Target, the phosphatase-like domain of an alphaproteobacterial beta-lactamase hydrolase-like protein: MSIRQLTPEFFVAGQITPEDVPALKEHGFASLICNRPDGEEPGQPTVAEVTKAAEEIGLELVFIPVDHSSDLHEAATRTADALKHLPSPVLAYCRSGARSTTLFQAAQSIQT

Starting nanobody (VHH): QVQLVESGGGMVQPGGSLRLSCAASGFNFGYWYMSWVRRAPGKGPEWVSYISSIGRLIDYADSVKGRFTISRDNAKNTLYLQMNSLKPEDTALYYCARSLEALGLSDLDIWGQGTQVTVSS

Predicted complex (target, then binder):
């Protein structure tokens, strides 16, 4: 799993697993955002499985799924709202991190 | 209705230049990664370049690095490809396409109709 920093407080990655979650907390992440809908490919961990792992160790996870049919401005607005309350640093993930990157950058524009 | 319309193709001699444009409509262009893909005669599609939603991440196929430049103007909903030092092997139908991911051709969900580039003496 490859993690990319967008700001000191916000990072993106591709798909994570429930087994990755303890290491993410040890690495210093305080909260998670999932931008990937369930069922995009075989063997994909569900958001419920990742959320359970996060809750077991006190990490908050917010689910803001997007695909090609989504209202992307609405998802960016939800991301901006979540960032007002989520403890940083935040790790957002989707399949490759690209959707998470787009939503964060759009959310930054909305907040200003 | 989502549309991508390419323009700017034509015939040029080897070493020449062309600038392709792709006009986007019917969707929020600035939220999408954009790619150029080409199909040479008798061949399958070849990825040429992509650019992230706000233009900070850019990559090229090795065959065009240093000669082609992708760019976008989100205020005009337009994607560009500047093609310099053109070679006969660049002859192809050039498409623009959108995606939310940047992993491969299968991530591209809407394609334009293409614009023909022909490089010959």
């Amino acid at each position: 799993m490859s993690i990319r920093q967008l700001t000191p407080e916000f990072f993106v990655a591709g798909q994570i697993t429930p087994e990755d979650v303890p290491a993410l907390k040890e690495h210093g992440f305080a909260s998670l955002i999932c931008n990937r809908p369930d069922g995009e490919e075989p063997g994909q961990p569900t958001v419920a499985e990742v959320t359970k792992a996060a809750e077991e160790i006190g990490l908050e996870l917010v689910f803001i799924p997007v695909d090609h049919s989504s209202d992307l401005h609405e998802a960016a607005t939800r991301t901006a709202d979540a960032l007002k309350h989520l403890p940083s640093p935040v790790l957002a993930y989707c399949r490759s991190g690209a959707r998470s990157t787009t939503l964060f950058q759009a959310a930054q524009s909305i907040q200003t | 209705q989502v549309q991508l319309v390419e323009s700017g193709g034509g015939m040029v001699q080897p070493g020449g230049s062309l600038r392709l444009s792709c006009a986007a409509s019917g969707f929020n262009f600035g939220y999408w990664y954009m790619s150029w893909v080409r199909r040479a005669p008798g061949k399958g599609p070849e990825w040429v370049s992509y650019i992230s939603s706000i233009g900070r991440l850019i990559d090229y196929a090795d065959s065009v690095k240093g000669r082609f430049t992708i760019s976008r103007d989100n205020a005009k909903n337009t994607l560009y490809l500047q093609m310099n030092s053109l070679k006969p092997e660049d002859t192809a139908l050039y498409y623009c396409a959108r995606s939310l991911e940047a992993l491969g051709l299968s991530d591209l969900d809407i394609w334009g109709q293409g614009t023909q580039v022909t490089v010959s003496s």

The site includes the target's helical residues L72, H73, A98, R99, T102, Q105 and A106, and its loop residues D67, H68, R95 and S96. The nanobody's CDR1 and CDR2 lie mainly against the helices, while CDR3 meets the loops and R99. Numbering runs sequentially along each chain, without an antibody scheme. All structures and binding effects are computed, and none is measured.

Trial 1 is W32→Y in CDR1, where the tryptophan rests against target H68 and L72. One would expect this variant to bind more weakly than the starting design. It cannot be placed reliably on the target, so its contacts are unknown. The smaller ring may cover too little of this patch, and W32 stays.

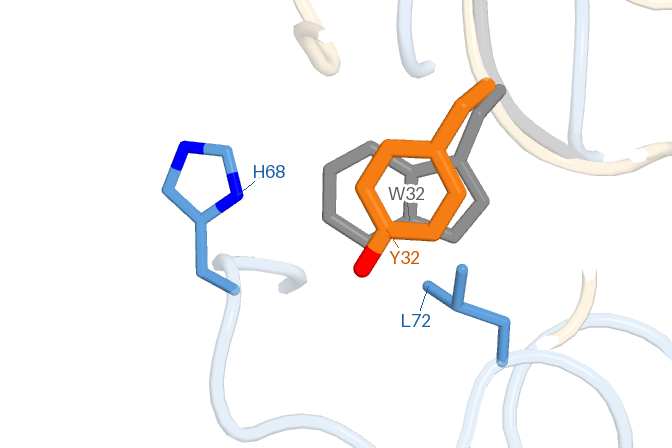
W32→Y, with the old side chain in gray, the new one in orange, and target H68 and L72 in blue. Dashes in these pictures mark polar contacts in a single prediction; the discussion ignores those that don't recur across predictions.

Trial 2, S53→P, replaces a CDR2 serine that hydrogen-bonds to target T102. Following the substitution, predicted binding is enhanced. Proline sits against T102, and its ring may steady the loop. Elsewhere, binder E101 gains a salt bridge to target R95 and contact with A98 but loses its bond to the S96 backbone, while binder L103 leaves R95. P53 enters the working design.

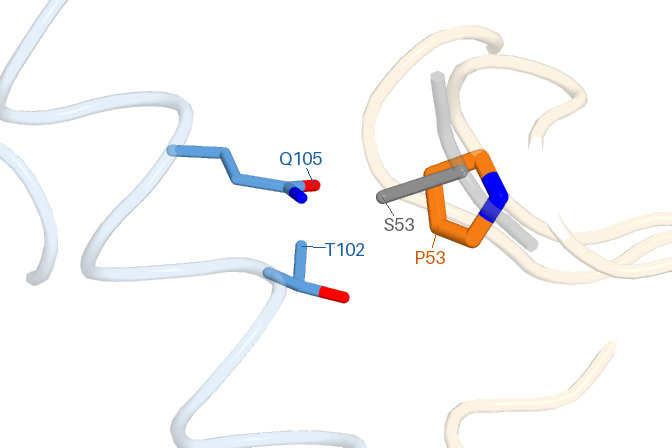
S53→P beside target T102 and Q105.

Trial 3 is R98→T in CDR3, at an arginine that only grazes target H68. The variant is predicted to bind far worse than the working design, and has no dependable placement. So light a contact does not explain the loss, though the arginine may support the shape of CDR3. R98 stays.

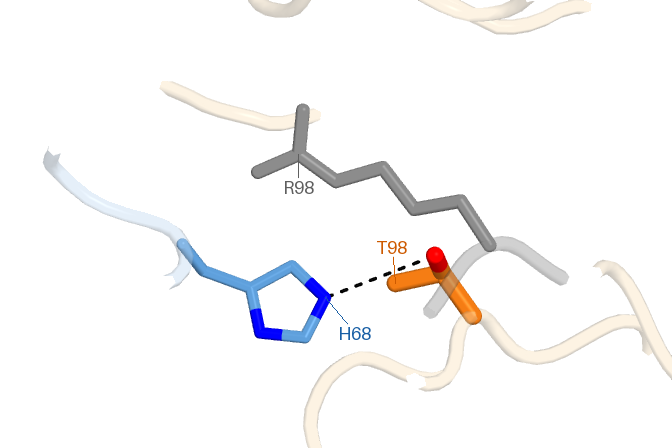
R98→T near target H68.

Trial 4, D109→Y, changes a CDR3 aspartate lying against target H68. The computed effect on binding is strongly negative. No binding geometry emerges with confidence. A bulky ring may not fit here, or the loop may need the carboxylate, and D109 is kept.

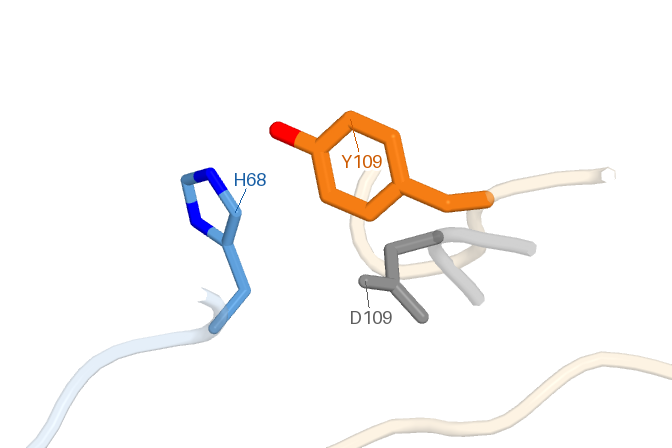
D109→Y near target H68.

Trial 5 is L57→E, at a CDR2 leucine with no persistent target contact. The prediction for binding is a gain. Glutamate just reaches R4, on a strand of the target. An acid near that positive charge plausibly suits the position better than an unengaged hydrophobic group. E57 is carried forward.

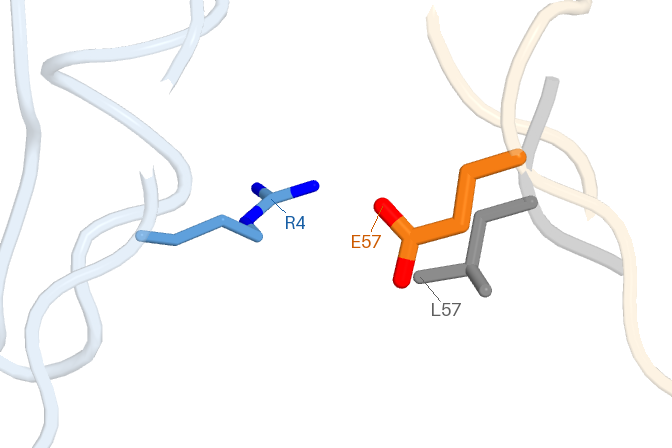
L57→E with target R4.

Trial 6, P53→H, replaces the proline resting on target T102. Introduced into the working design, it is predicted to loosen binding greatly. The variant's position on the target is uncertain. Histidine may be too large for this spot and would also release proline's backbone restraint. P53 stays.

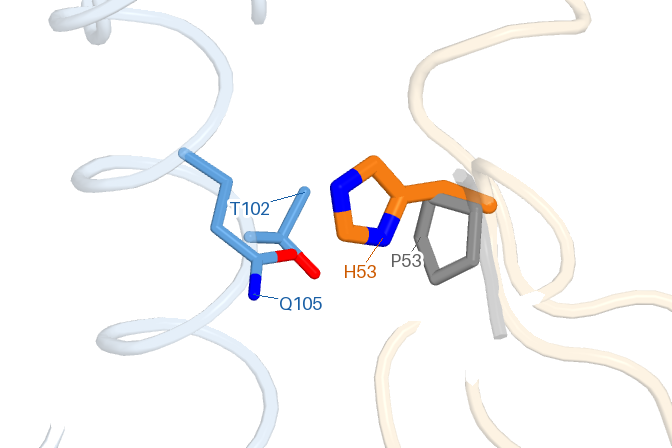
P53→H beside target T102 and Q105.

Trial 7 makes W32→Y with P53 and E57 now present, and the tryptophan still touching target H68 and L72. One would expect much weaker binding than with the working design. Tyrosine keeps L72 but loses H68, suggesting that the larger indole is needed to span both. Binder E101 loses its R95 salt bridge and A98 contact, although binder L103 regains R95 and binder D109 hydrogen-bonds to H68. W32 is retained.

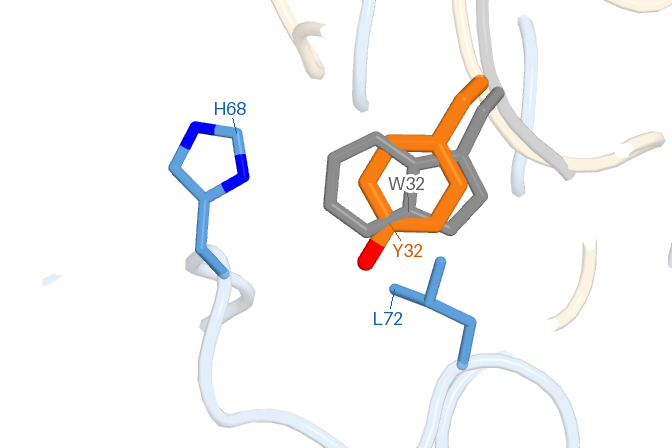
W32→Y with target H68 and L72.

Trial 8 is Y31→V in CDR1. The tyrosine lies against target L72, H73 and A106, and hydrogen-bonds to H73. After the substitution, modelled binding is sharply reduced, with no trustworthy arrangement of the complex. Valine is probably too short to bridge these helical residues, and its side chain cannot hydrogen-bond. Y31 stays.

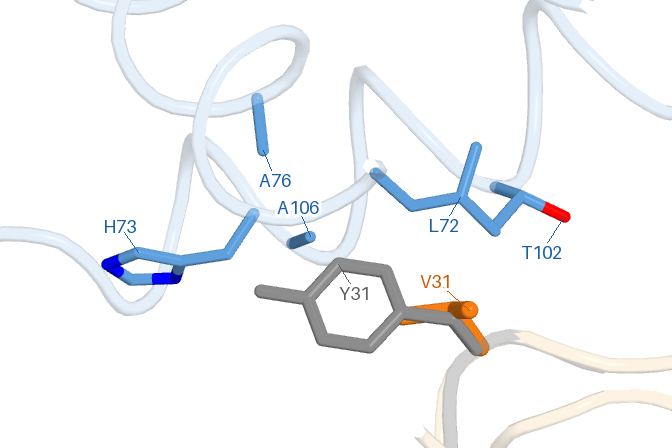
Y31→V laid onto the earlier design's pose, with target L72, H73, A76, T102 and A106.

Trial 9, Y33→A, changes the CDR1 tyrosine that covers target A98. The variant is expected to bind far worse. Its contacts cannot be assigned reliably. Because the target's alanine is so small, the binder probably has to supply the bulk here, and Y33 remains.

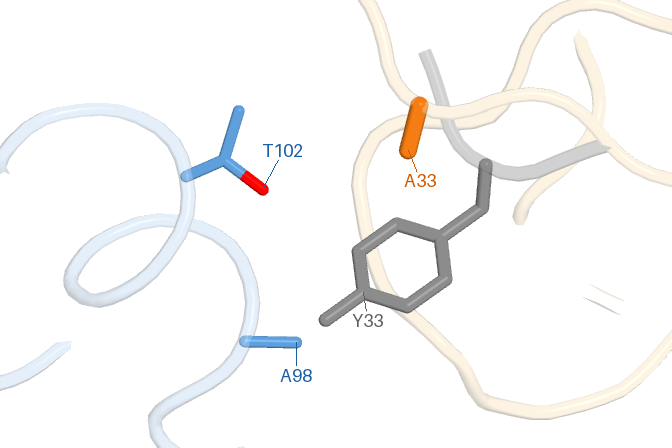
Y33→A with target A98 and T102.

Trial 10 is L100→F, at a CDR3 leucine nestled among target D67, H68 and R99. The predicted effect on binding is strongly negative. The model finds no convincing fit, perhaps because a broad, rigid ring crowds a space that suits leucine. L100 is kept.

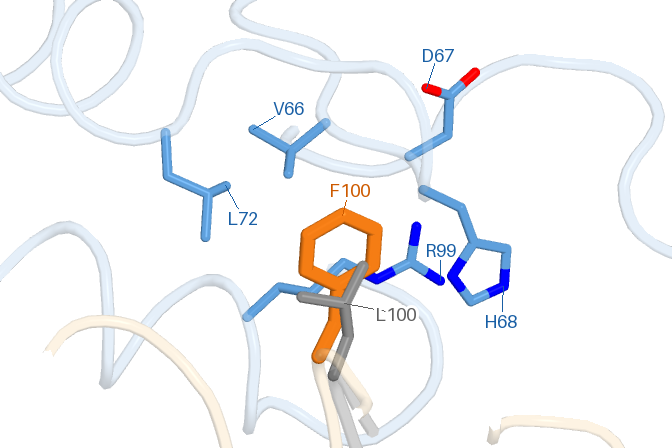
L100→F among target V66, D67, H68, L72 and R99.

Trial 11, P53→G, returns to the proline against target T102. The computed binding call is a loss. Glycine makes no lasting target contact, and binder E101 loses its R95 salt bridge and A98 contact. Taken with serine and histidine, this suggests that the position favors a compact, rigid residue. P53 stays.

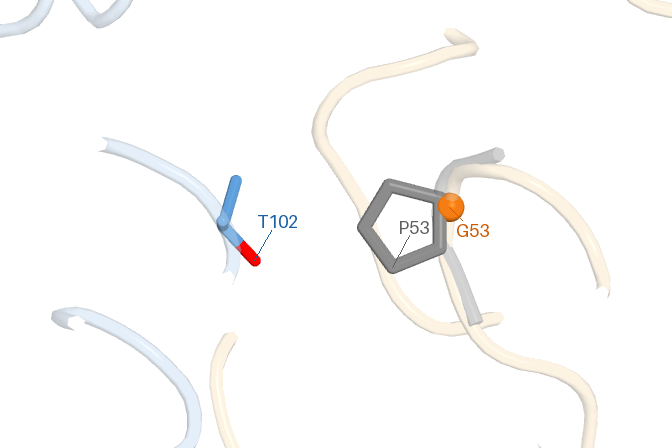
P53→G beside target T102.

Trial 12 is Y33→L, at the ring over target A98. Built into the working design, it is expected to loosen binding. Leucine loses A98 and only brushes target T102, while binder E101 again gives up its R95 salt bridge and A98 contact. The loss is milder than with alanine, as though aliphatic bulk partly replaces the ring. Y33 is retained.

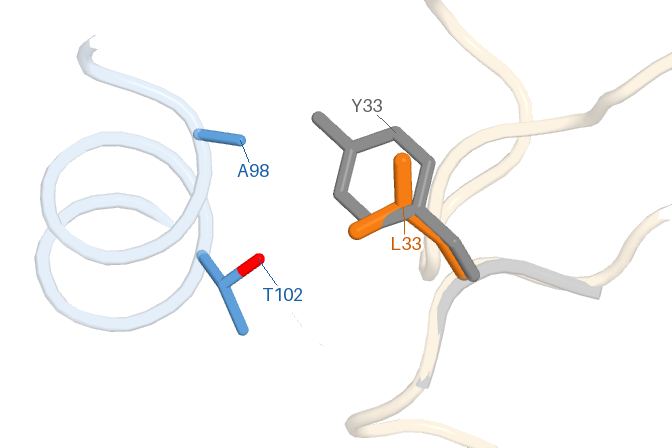
Y33→L with target A98 and T102.

Trial 13, N28→L, changes a CDR1 asparagine in glancing contact with target H73. One would expect this variant to bind more tightly than the working design. Leucine touches H73 just as lightly. Binder E101 recovers its bond to the target's S96 backbone, at the expense of the R95 salt bridge and A98 contact. These contacts do not clearly explain the gain. L28 is carried forward.

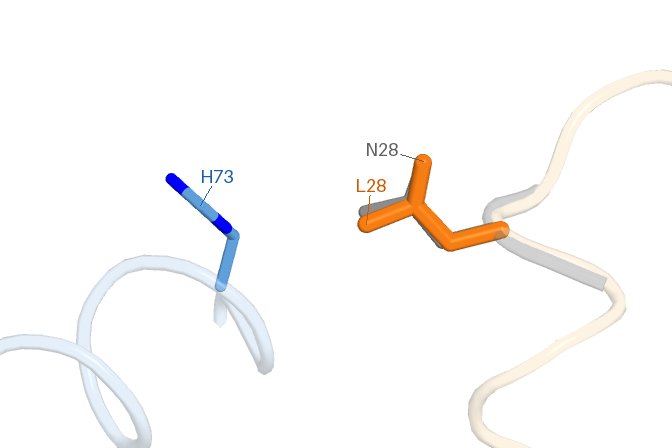
N28→L near target H73.

Trial 14 is L103→D, at a CDR3 leucine resting on target S96. Following the substitution, computed binding is enhanced. Aspartate forms a salt bridge with target R95, while binder D107 trades its own R95 bridge for hydrogen bonds to target H68, including a backbone bond. Binder E101 loses its bond to the S96 backbone. The new acid may satisfy R95 and so free D107 for H68. D103 joins the working design.

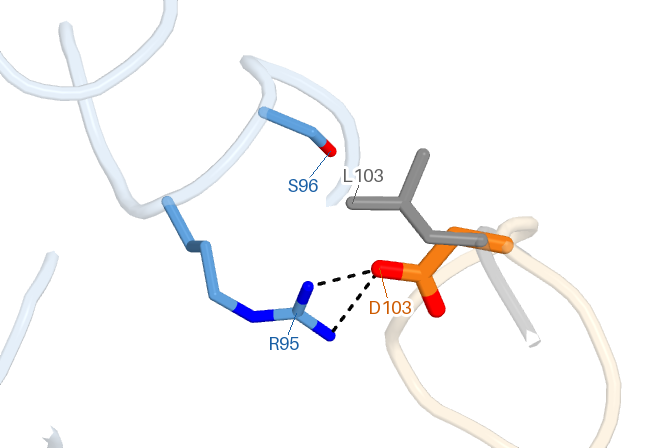
L103→D with target R95 and S96.

Trial 15, E57→Y, replaces a glutamate that by now forms a salt bridge with target R4. The variant is predicted to bind worse. Tyrosine skims target R4, L6, T101 and Q105, but these light contacts apparently do not make up for the charge pair. E57 stays.

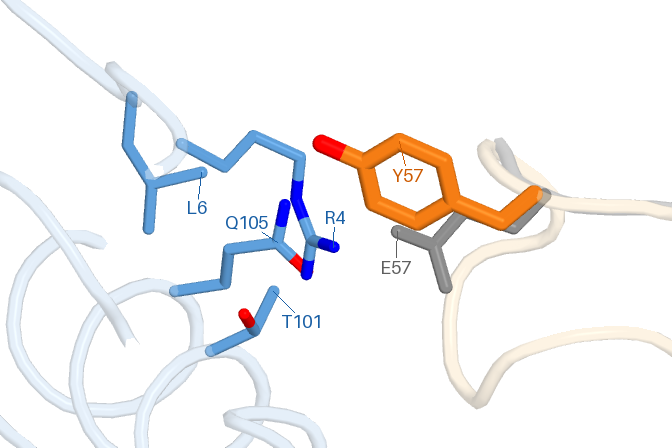
E57→Y with target R4, L6, T101 and Q105.

Trial 16 is R56→D, at a CDR2 arginine in marginal contact with target Q105. The modelled effect on binding is positive. Aspartate hydrogen-bonds to Q105, and reversing the charge may also suit a loop that approaches target R4. D56 is carried forward.

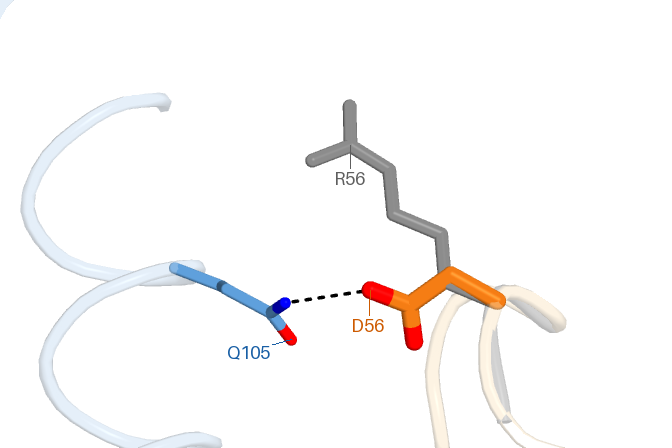
R56→D beside target Q105.

Trial 17, D107→H, changes the CDR3 aspartate hydrogen-bonded to target H68. The prediction for binding is a loss. Histidine instead lies against target R95, which is probably a poor exchange for the H68 bonds and for a negative charge near that arginine. D107 is kept.

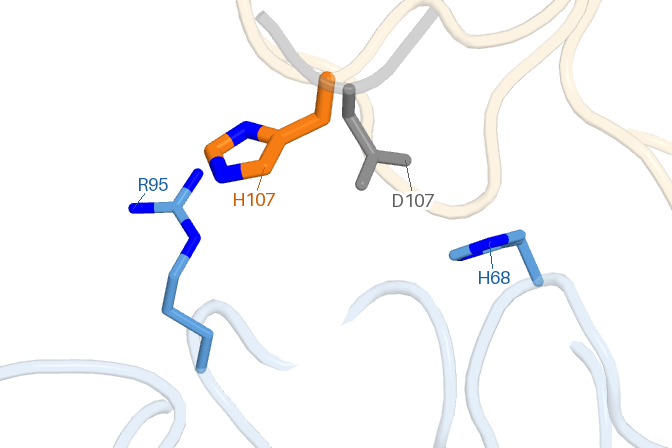
D107→H with target H68 and R95.

The best design overall is the one from trial 16, which combines N28→L, S53→P, R56→D, L57→E and L103→D. It is predicted to bind far better than the start, and its interface is modelled with confidence.

Final sequence: QVQLVESGGGMVQPGGSLRLSCAASGFLFGYWYMSWVRRAPGKGPEWVSYISPIGDEIDYADSVKGRFTISRDNAKNTLYLQMNSLKPEDTALYYCARSLEADGLSDLDIWGQGTQVTVSS

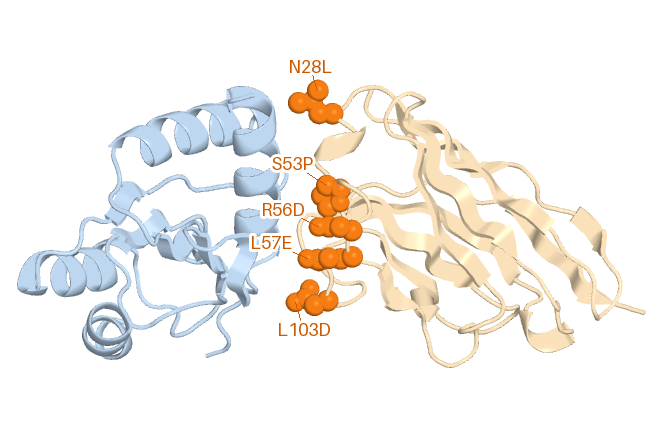
The final complex, with the target in pale blue, the binder in pale orange, and side chains that differ from the start as orange spheres.

Against this target, the predictions favor an aromatic CDR1, with binder Y31 across target L72, H73 and A106, W32 spanning H68 and L72, and Y33 over A98. They also favor moderate size at other packing positions, with binder P53 against target T102 and binder L100 among D67, H68, L72 and R99. Leucine is preferred to asparagine at binder position 28, for no evident reason.

Around this core, the predictions favor acids facing the target's arginines and polar groups. Binder E57 pairs with R4 and D103 with R95, D56 bonds to Q105, and D107 and D109 meet H68. Binder E101, which engages R95, S96 and R99, and I54, against Q105, also belong to the interface but are untested. The changes to avoid are shrinking the CDR1 aromatics, putting aromatic rings at binder positions 53, 100 or 109, loosening position 53 with glycine, removing the acids at 57 or 107, and exchanging binder R98 for threonine, however little that arginine touches the target.